# Reshaping a nanobody against a GTP cyclohydrolase 1 type 2 homolog

A tryptophan sits on a loop of this GTP cyclohydrolase 1 type 2 homolog, beside a cluster of histidines. Elsewhere in the site, lysines and arginines mingle with acidic residues and a second tryptophan. Our binder is a nanobody that reaches this surface with all three of its CDR loops.

The target sequence is: MDVSDVTSRYNDRLRVTDYADAATNGLQVGPGDRSVERIAFAVDAAAATISDAVEWGADLLVVHHGVAWGGLDAVTGREYDRIAALVDGECALYAAHLPLDGHPELGNAAHVADVLGLTQRSPFGDHSGEQIGLQGQLPDPTSAPALSKSLAAALPTGDQPVQVLDVGPAELTDVAVVTGSGADWLREAEANGVDALVTGEGKGKLYHEAREAGVSVFLAGHYATETGGVRALEAVADDWGVETRFISHPTGL

The starting nanobody is: EVQLAESGGGLVEPGGSLRLSCAASGRTLSNIDTGWGRQAPGKQRELVATILMTGDTYYVDSVKGRFTISRDNAKNTVYLQMNSLKPEDTAVYYCNAEYEDGPFGFKESWGQGTQVTVSS

Predicted complex (target, then binder):
């Protein structure tokens, strides 16, 4: 199979053309007609992850956070270094941003929901008409410390603690998940009557708004909450007869 | 990269009104958080009004009910309508944007600032 075969399969599965996204979803660095025997997977397309993929001999690197954000103006500095490393290493780059956040089976939010055992799931996190998260019900009413512990045990948080704005009900049942930077969906969480919002990183400007809304906020790490999607894409690729590798590079954020 | 250009500052009497504008480029407003900060002489810059990529708005208590942040997505422009202005609103007002910048998290951009003076 070649790069265009892989990108078409992921684009179709993730419905990438349906999302209004700041990031370019799909193939960001080509060509599309190169044969693919090795696919590397990482959360971020950064110098370290690109170097590791190229050193392993990856033909394609699949990421959640790519190199093309708001388009590419002049290709200089850091952007040049990343793209040049891919081109020189004969490694293509595929990125799936918002489509990989919201996918009900493969998505980042779906993975966190699976970790928590959420039932009765429905879409959450409206972004220009597409949903980038999920909401559902915990199997048993749960305290904020217990939920924090479950997240820390199940997600690759490393030494980073799960931070909690414990301002909601004492017992949590209804939970919304928007991974990465989902604090912007706090008002949707309040309107839907959820007890808690689980996301990656918080925003200081929203601290008082969370407290006044009475919605507890769990900050489980931007990286930690977004490994699940690319690992799911890796699992899909295992059925294609290609060699796969996940490249771990936590950010601590 | 998001670039921001403010306009609409000026001199106004107490109780008066001004409308600030901020033209954004580089990203669409549906993909960034925007806001207005202000810096009075001898003080640190503070965000006073925010409109998130979702369209949700937030205000600090000192401006609630007097200031309204809004946006026009077609013009990629953010506005701050300032009513019932007080001498303590005198400051340089800066447009702010906060957005994802690839694998390294969020980036913050500020405009050049526009002076608002409320003379008593």
């Amino acid at each position: 199979m070649d790069v265009s075969d892989v990108t078409s399969r992921y684009n179709d599965r993730l419905r990438v053309t349906d999302y209004a996204d700041a990031a370019t979803n799909g193939l960001q660095v080509g060509p599309g007609d190169r044969s693919v025997e090795r696919i590397a997977f990482a959360v971020d397309a950064a110098a370290a992850t690109i170097s590791d993929a190229v050193e392993w001999g990856a033909d394609l690197l699949v990421v959640h956070h790519g190199v093309a954000w708001g388009g590419l103006d002049a290709v200089t500095g850091r952007e040049y270094d990343r793209i040049a490393a891919l081109v020189d290493g004969e490694c293509a780059l595929y990125a799936a941003h918002l489509p990989l956040d919201g996918h009900p089976e493969l998505g980042n939010a779906a993975h966190v929901a699976d970790v928590l055992g959420l039932t009765q799931r429905s879409p959450f996190g409206d972004h220009s008409g597409e949903q980038i998260g999920l909401q559902g019900q915990l199997p048993d009413p749960t305290s904020a410390p217990a939920l924090s512990k479950s997240l820390a045990a199940a997600l690759p948080t490393g030494d980073q603690p799960v931070q909690v704005l414990d301002v909601g009900p004492a017992e949590l049942t209804d939970v919304a998940v928007v991974t990465g930077s989902g604090a912007d969906w706090l008002r949707e969480a309040e309107a839907n009557g959820v007890d808690a919002l689980v996301t990656g990183e918080g925003k200081g400007k929203l601290y008082h708004e969370a407290r006044e809304a009475g919605v507890s906020v769990f900050l489980a790490g931007h990286y930690a909450t977004e490994t699940g999607g690319v690992r799911a894409l890796e699992a899909v690729a295992d059925d294609w007869g290609v060699e796969t590798r996940f490249i771990s590079h936590p950010t601590g954020l | 990269e998001v670039q921001l250009a403010e306009s609409g500052g000026g001199l106004v009497e107490p109780g008066g009104s001004l409308r600030l504008s901020c033209a954004a480029s580089g990203r669409t407003l549906s993909n960034i958080d925007t806001g207005w900060g202000r810096q009075a002489p001898g003080k640190q810059r503070e965000l006073v009004a925010t409109i998130l990529m979702t369209g949700d708005t937030y205000y600090v208590d000192s401006v609630k009910g007097r200031f309204t942040i809004s946006r026009d997505n077609a013009k990629n422009t953010v506005y701050l309508q300032m009513n019932s202005l007080k001498p303590e609103d005198t400051a340089v007002y800066y447009c702010n944007a906060e957005y994802e910048d690839g694998p390294f998290g969020f980036k913050e951009s500020w405009g050049q600032g526009t002076q608002v003076t409320v003379s008593s």

Every structure and every effect on binding here is computed by a model, not measured. Residues are numbered sequentially along each chain, without an antibody numbering scheme. Each design modifies the working design, the best so far, and takes its place only if it fares better.

1. T54E/G102R is predicted to weaken binding greatly. In the working design, T54 in CDR2 rests against the target's D184 and W185, while G102 in CDR3 just grazes the target's H65 and W69. The model cannot place the variant reliably. Glutamate may be repelled by D184, or arginine may be too large for its spot, but the pair cannot be separated.

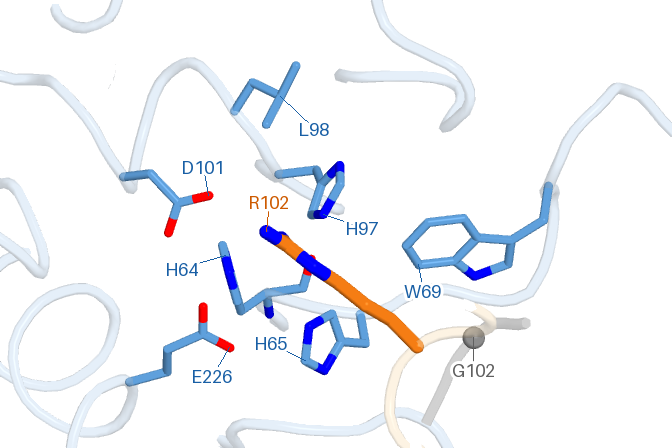
G102R laid onto the working design's pose near the target's H65, W69 and H97, with the old side chain gray, the new one orange and target residues blue. Here and below, any dashes link polar atoms that lie close in one sampled model; the text follows the consensus of the predictions, so the two can differ.

2. M53Y/E100F is expected to be a much weaker binder, and its position on the target is uncertain. M53 in CDR2 lies against the target's W185, and E100 in CDR3 touches the target's W69 and hydrogen-bonds to H97. Aromatic rings might seem good company for tryptophans, but phenylalanine cannot keep that hydrogen bond and tyrosine is stiffer than methionine. Either could be responsible.

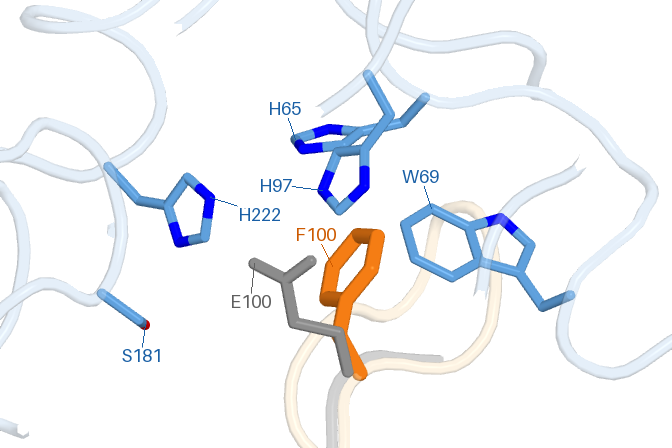
E100F laid onto the working design's pose, with the target's H65, W69, H97 and H222.

3. E100K is strongly disfavored by the calculation. The lysine gives up the target's W69 and H97 for a hydrogen bond to S181 and a salt bridge with E201. Other binder residues shift too: P103 trades the target's D44 for W69, F104 picks up D44 and H222, R27 loses W69, and T50 loses K205. The new salt bridge apparently cannot pay for the lost contacts and the rearrangement.

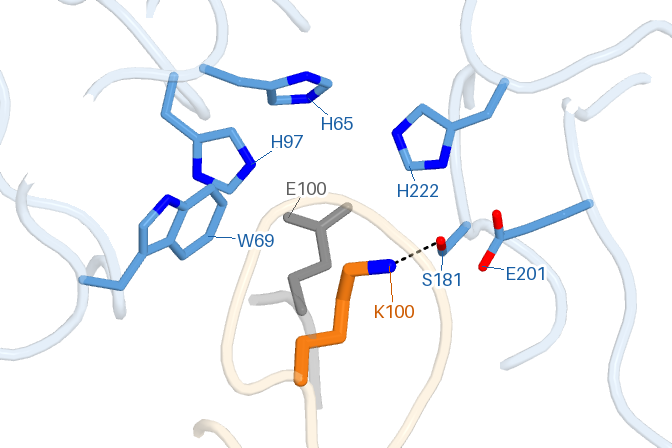
E100K among the target's W69, H97, S181 and E201.

4. D56N/F106W is predicted to destabilize the complex severely, leaving no dependable binding geometry. D56 in CDR2 lies against the target's R187, and F106 in CDR3 against the target's S181, E201 and K203. Asparagine removes a negative charge beside an arginine, and tryptophan demands more room than phenylalanine. Both are plausible costs.

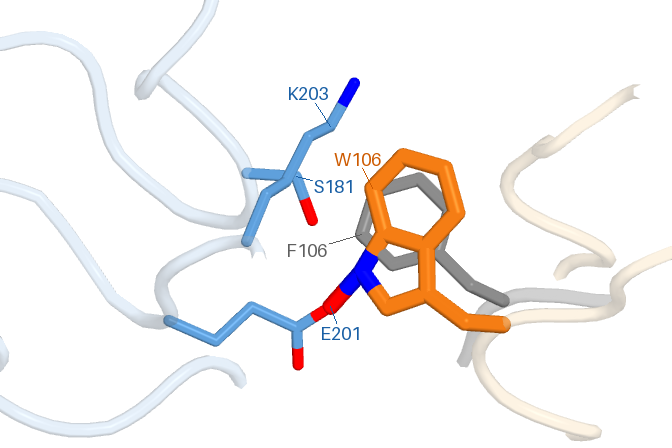
F106W beside the target's S181, E201 and K203.

5. L52D/G102V is expected to hurt badly, and the model finds no convincing way to dock it. L52 in CDR2 contacts the target's D184 and L206, so aspartate exchanges a hydrophobic contact for a like charge near D184. Valine also restricts the CDR3 backbone where glycine left it free. The blame could lie with either.

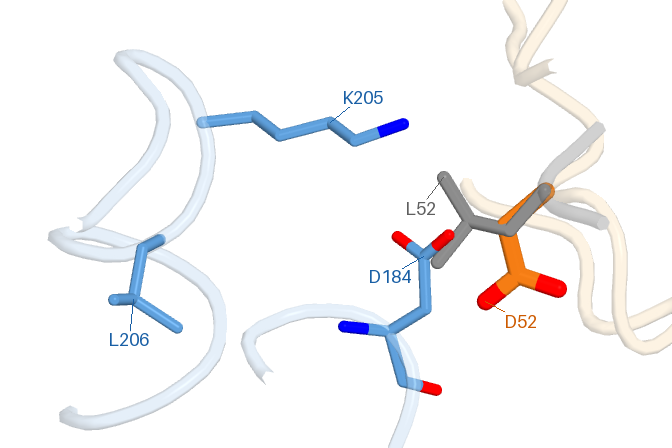
L52D with the target's D184, K205 and L206.

6. With M53R/D56N, binding is predicted to weaken sharply. The original side chains meet the target's W185 and R187, respectively, and their replacements have no trustworthy placement. Together they make CDR2 more positive near R187, which may be the trouble. D56N has now appeared in two disfavored pairs, though never alone.

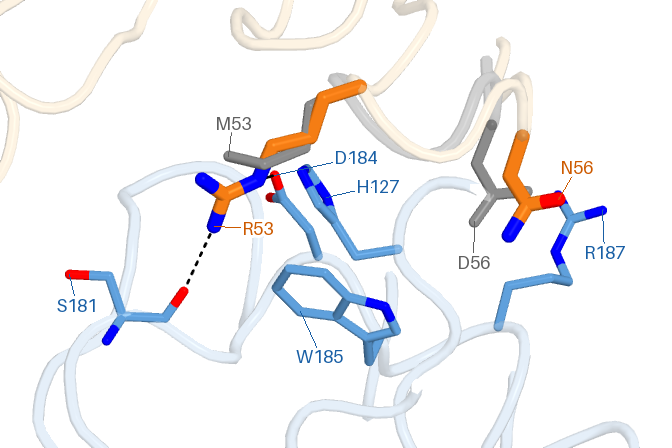
M53R/D56N near the target's D184, W185 and R187.

7. T50R is expected to give a far weaker binder. The small T50 in CDR2 sits against the target's K205, which also forms salt bridges with the binder's D33 and E98. The variant's pose is unresolved, but a long, positive arginine would probably crowd and repel that lysine.

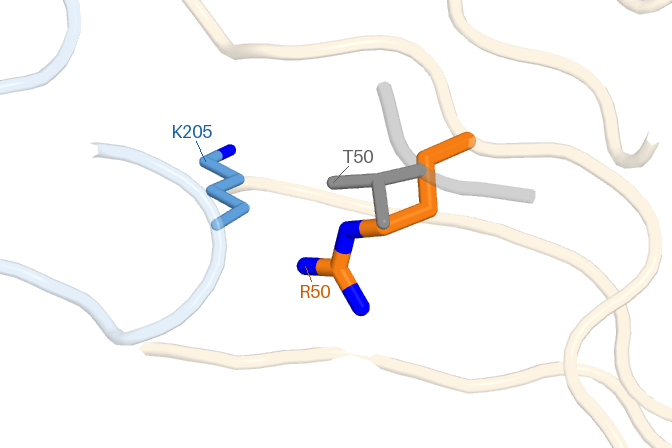
T50R next to the target's K205.

8. The calculation heavily disfavors D33Q. D33 in CDR1 forms salt bridges with the target's K203 and K205, while lying close to the like-charged D184. Neutral glutamine would relieve that repulsion but forfeit the salt bridges, and the model no longer settles on a complex. The attraction to the lysines seems to matter more, although the extra length may also cost something.

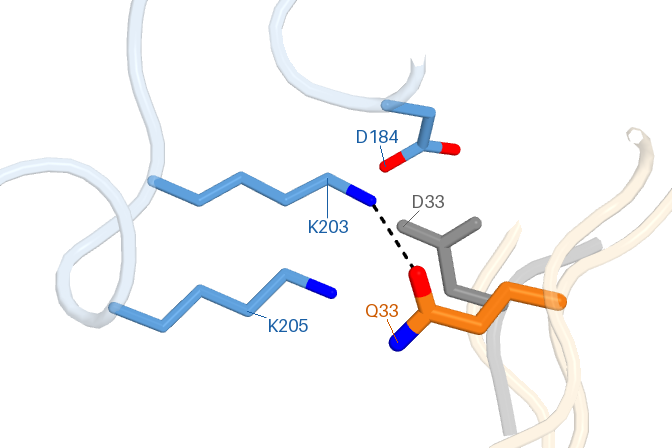
D33Q with the target's D184, K203 and K205.

9. G26T is predicted to weaken binding, though less drastically than the earlier replacements. G26 in CDR1 only brushes the target's G70, and threonine makes no lasting contact. The binder's R27 loses the target's W69 and F106 loses E201, while M53 gains H127. The effect looks indirect, perhaps because a branched residue changes the shape of the loop.

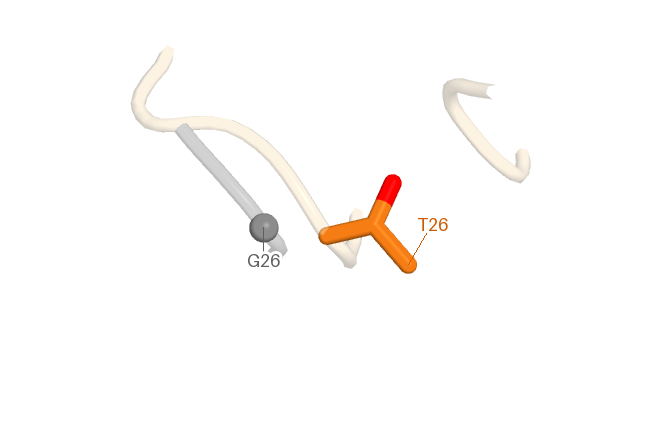
G26T, with no target residue close enough to be drawn.

10. L52E is expected to hurt a great deal, and yields no credible pose. It puts an acid where leucine met the target's D184 and L206, this time with no accompanying change. The position probably needs a nonpolar surface, or at least no negative charge, which suggests that L52D alone could have accounted for design 5.

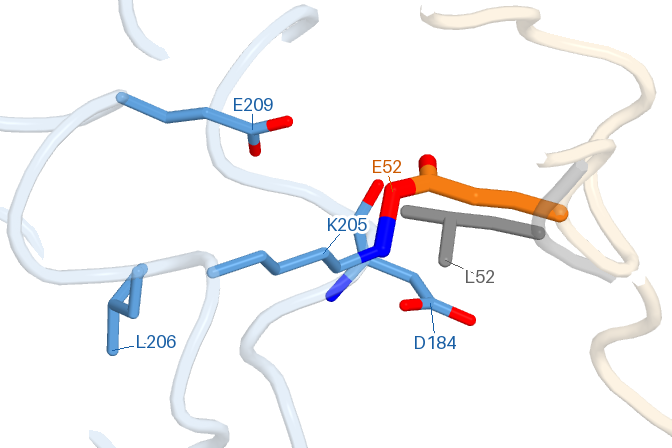
L52E amid the target's D184, K205, L206 and E209.

11. F106L is predicted to strengthen binding. Leucine keeps the contacts with the target's E201 and K203 and lets go of S181, while the binder's D33 now nestles against K205 in addition to its salt bridges. A smaller hydrophobic side chain may let the nanobody seat more closely on the lysines. That would fit the result with the bulkier F106W, though that replacement had a partner. F106L joins the working design.

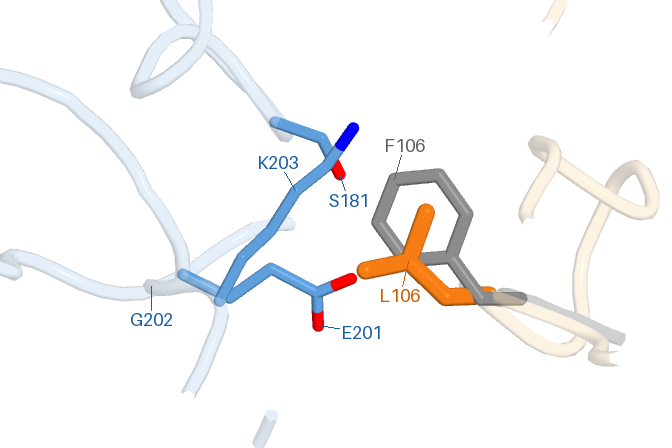
F106L beside the target's S181, E201, G202 and K203.

12. N31L/E100Y is predicted to destabilize the complex greatly. N31 in CDR1 touches the target's A22 and hydrogen-bonds to H127. In the current working design, E100 hydrogen-bonds to the target's H65, H97 and H222 and lies against W69, despite the like-charged E226 nearby. The variant cannot be positioned with confidence. Leucine has no polar group to offer, and tyrosine is a poor mimic of a carboxylate, so either may contribute.

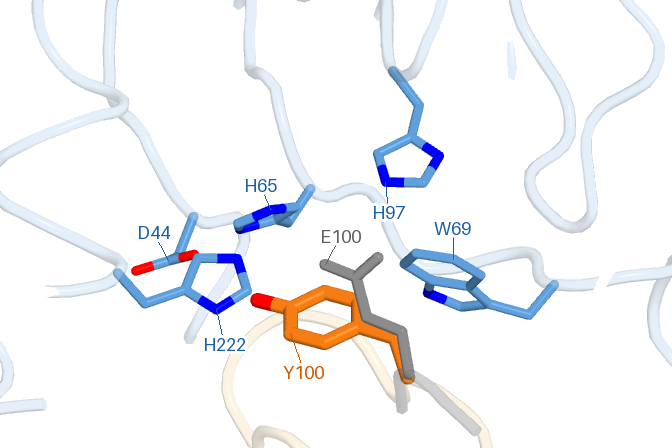
E100Y among the target's H65, W69, H97 and H222.

13. D33E/E100L is expected to be a much weaker binder, with no clear docking arrangement. Glutamate keeps the charge that D33 offers the target's K203 and K205, but holds it farther out. Leucine cannot make E100's hydrogen bonds to the target's histidines. With both changed, we cannot tell whether the longer acid would be tolerated alone.

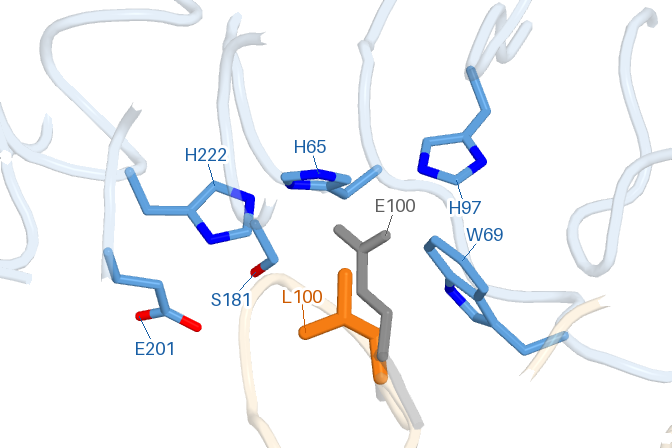
E100L laid onto the working design's pose, with the target's H65, W69, H97 and H222.

14. Y58V/G102Q is favored by the calculation. In CDR2, Y58 lay across the target's R187, L206 and E209, and valine retains only E209. In CDR3, glutamine fills a spot where glycine made little contact: it presses against the target's H65 and H222, hydrogen-bonds to H222, and makes a backbone hydrogen bond with W69. Meanwhile the binder's E100 loses its bond to H97, and P103 leaves H65. A neutral, polar side chain plausibly suits the histidines, but neither replacement is isolated, so the credit is shared. Both enter the working design.

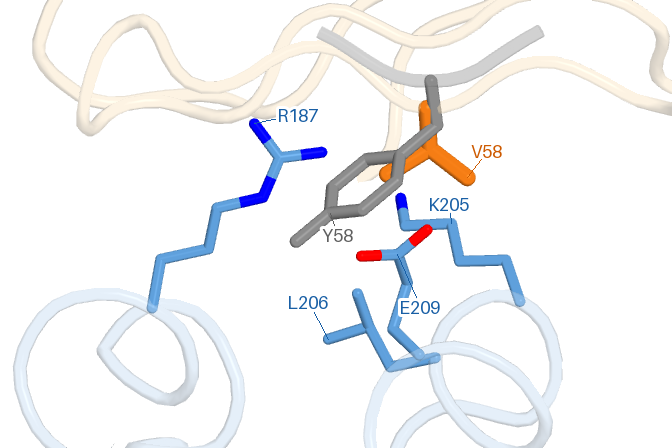
Y58V with the target's R187, K205, L206 and E209.

15. G26N/E100R is predicted to weaken binding severely, and the model is unsure where the nanobody belongs. G26 still only skims the target's G70, and E100 now rests against the target's W69 and S181. The pair revisits two changes that were disfavored singly, losing the glycine and making position 100 positive, so either could explain the result.

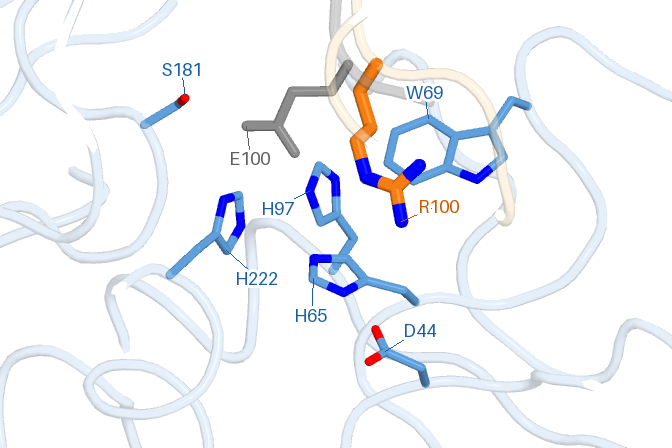
E100R laid onto the working design's pose near the target's H65, W69, S181 and H222.

16. N31I is expected to hurt substantially, again without a reliable pose. Isoleucine might cover the target's A22 as asparagine does, but its side chain cannot hydrogen-bond to H127. Losing that bond, or adding a bulky branch beside the backbone, is the likely cost. A similar loss of polarity may have contributed with N31L in design 12.

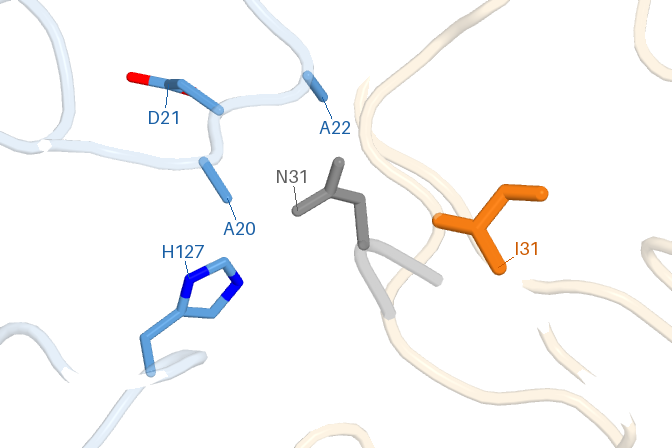
N31I laid onto the working design's pose, with the target's A20, D21, A22 and H127.

The best design overall is design 14, which carries Y58V/G102Q/F106L. It is predicted to bind far more strongly than the starting nanobody, and the model is confident in its interface.

Its sequence is: EVQLAESGGGLVEPGGSLRLSCAASGRTLSNIDTGWGRQAPGKQRELVATILMTGDTVYVDSVKGRFTISRDNAKNTVYLQMNSLKPEDTAVYYCNAEYEDQPFGLKESWGQGTQVTVSS

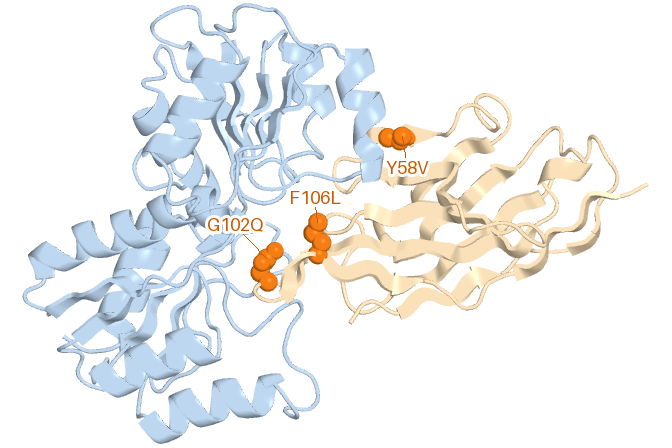
The whole final complex, with the target pale blue, the binder pale orange and the side chains that differ from the start as orange spheres.

So what does this target want? Around its K203 and K205, the predictions favor acids at binder positions 33 and 98, a small neutral residue at 50, and leucine over phenylalanine at 106. Along the target's D184, W185 and L206, they favor hydrophobic L52, with M53 and T54 alongside, while D56 and the backbone of T57 meet R187. Position 58 can do without its aromatic ring, at least in the company of Q102.

At the target's W69 and neighboring histidines, the predictions favor keeping E100 and, in the pair tested, a glutamine at 102. The binder's N31 supplies a hydrogen bond to the target's H127, and G26 seems to support the loop that presents R27 to W69. The binder's P103 and F104 complete the interface, against the target's D44 and A46 and its R78 and R82, respectively, though neither was varied, nor were R27, T57 or E98.

The calculation argues against an acid at 52, a large positive side chain at 50 or 100, a neutral amide at 33, and a branched residue at 26 or 31. What it favors is preserving the existing charge pairs and adjusting the fit around them.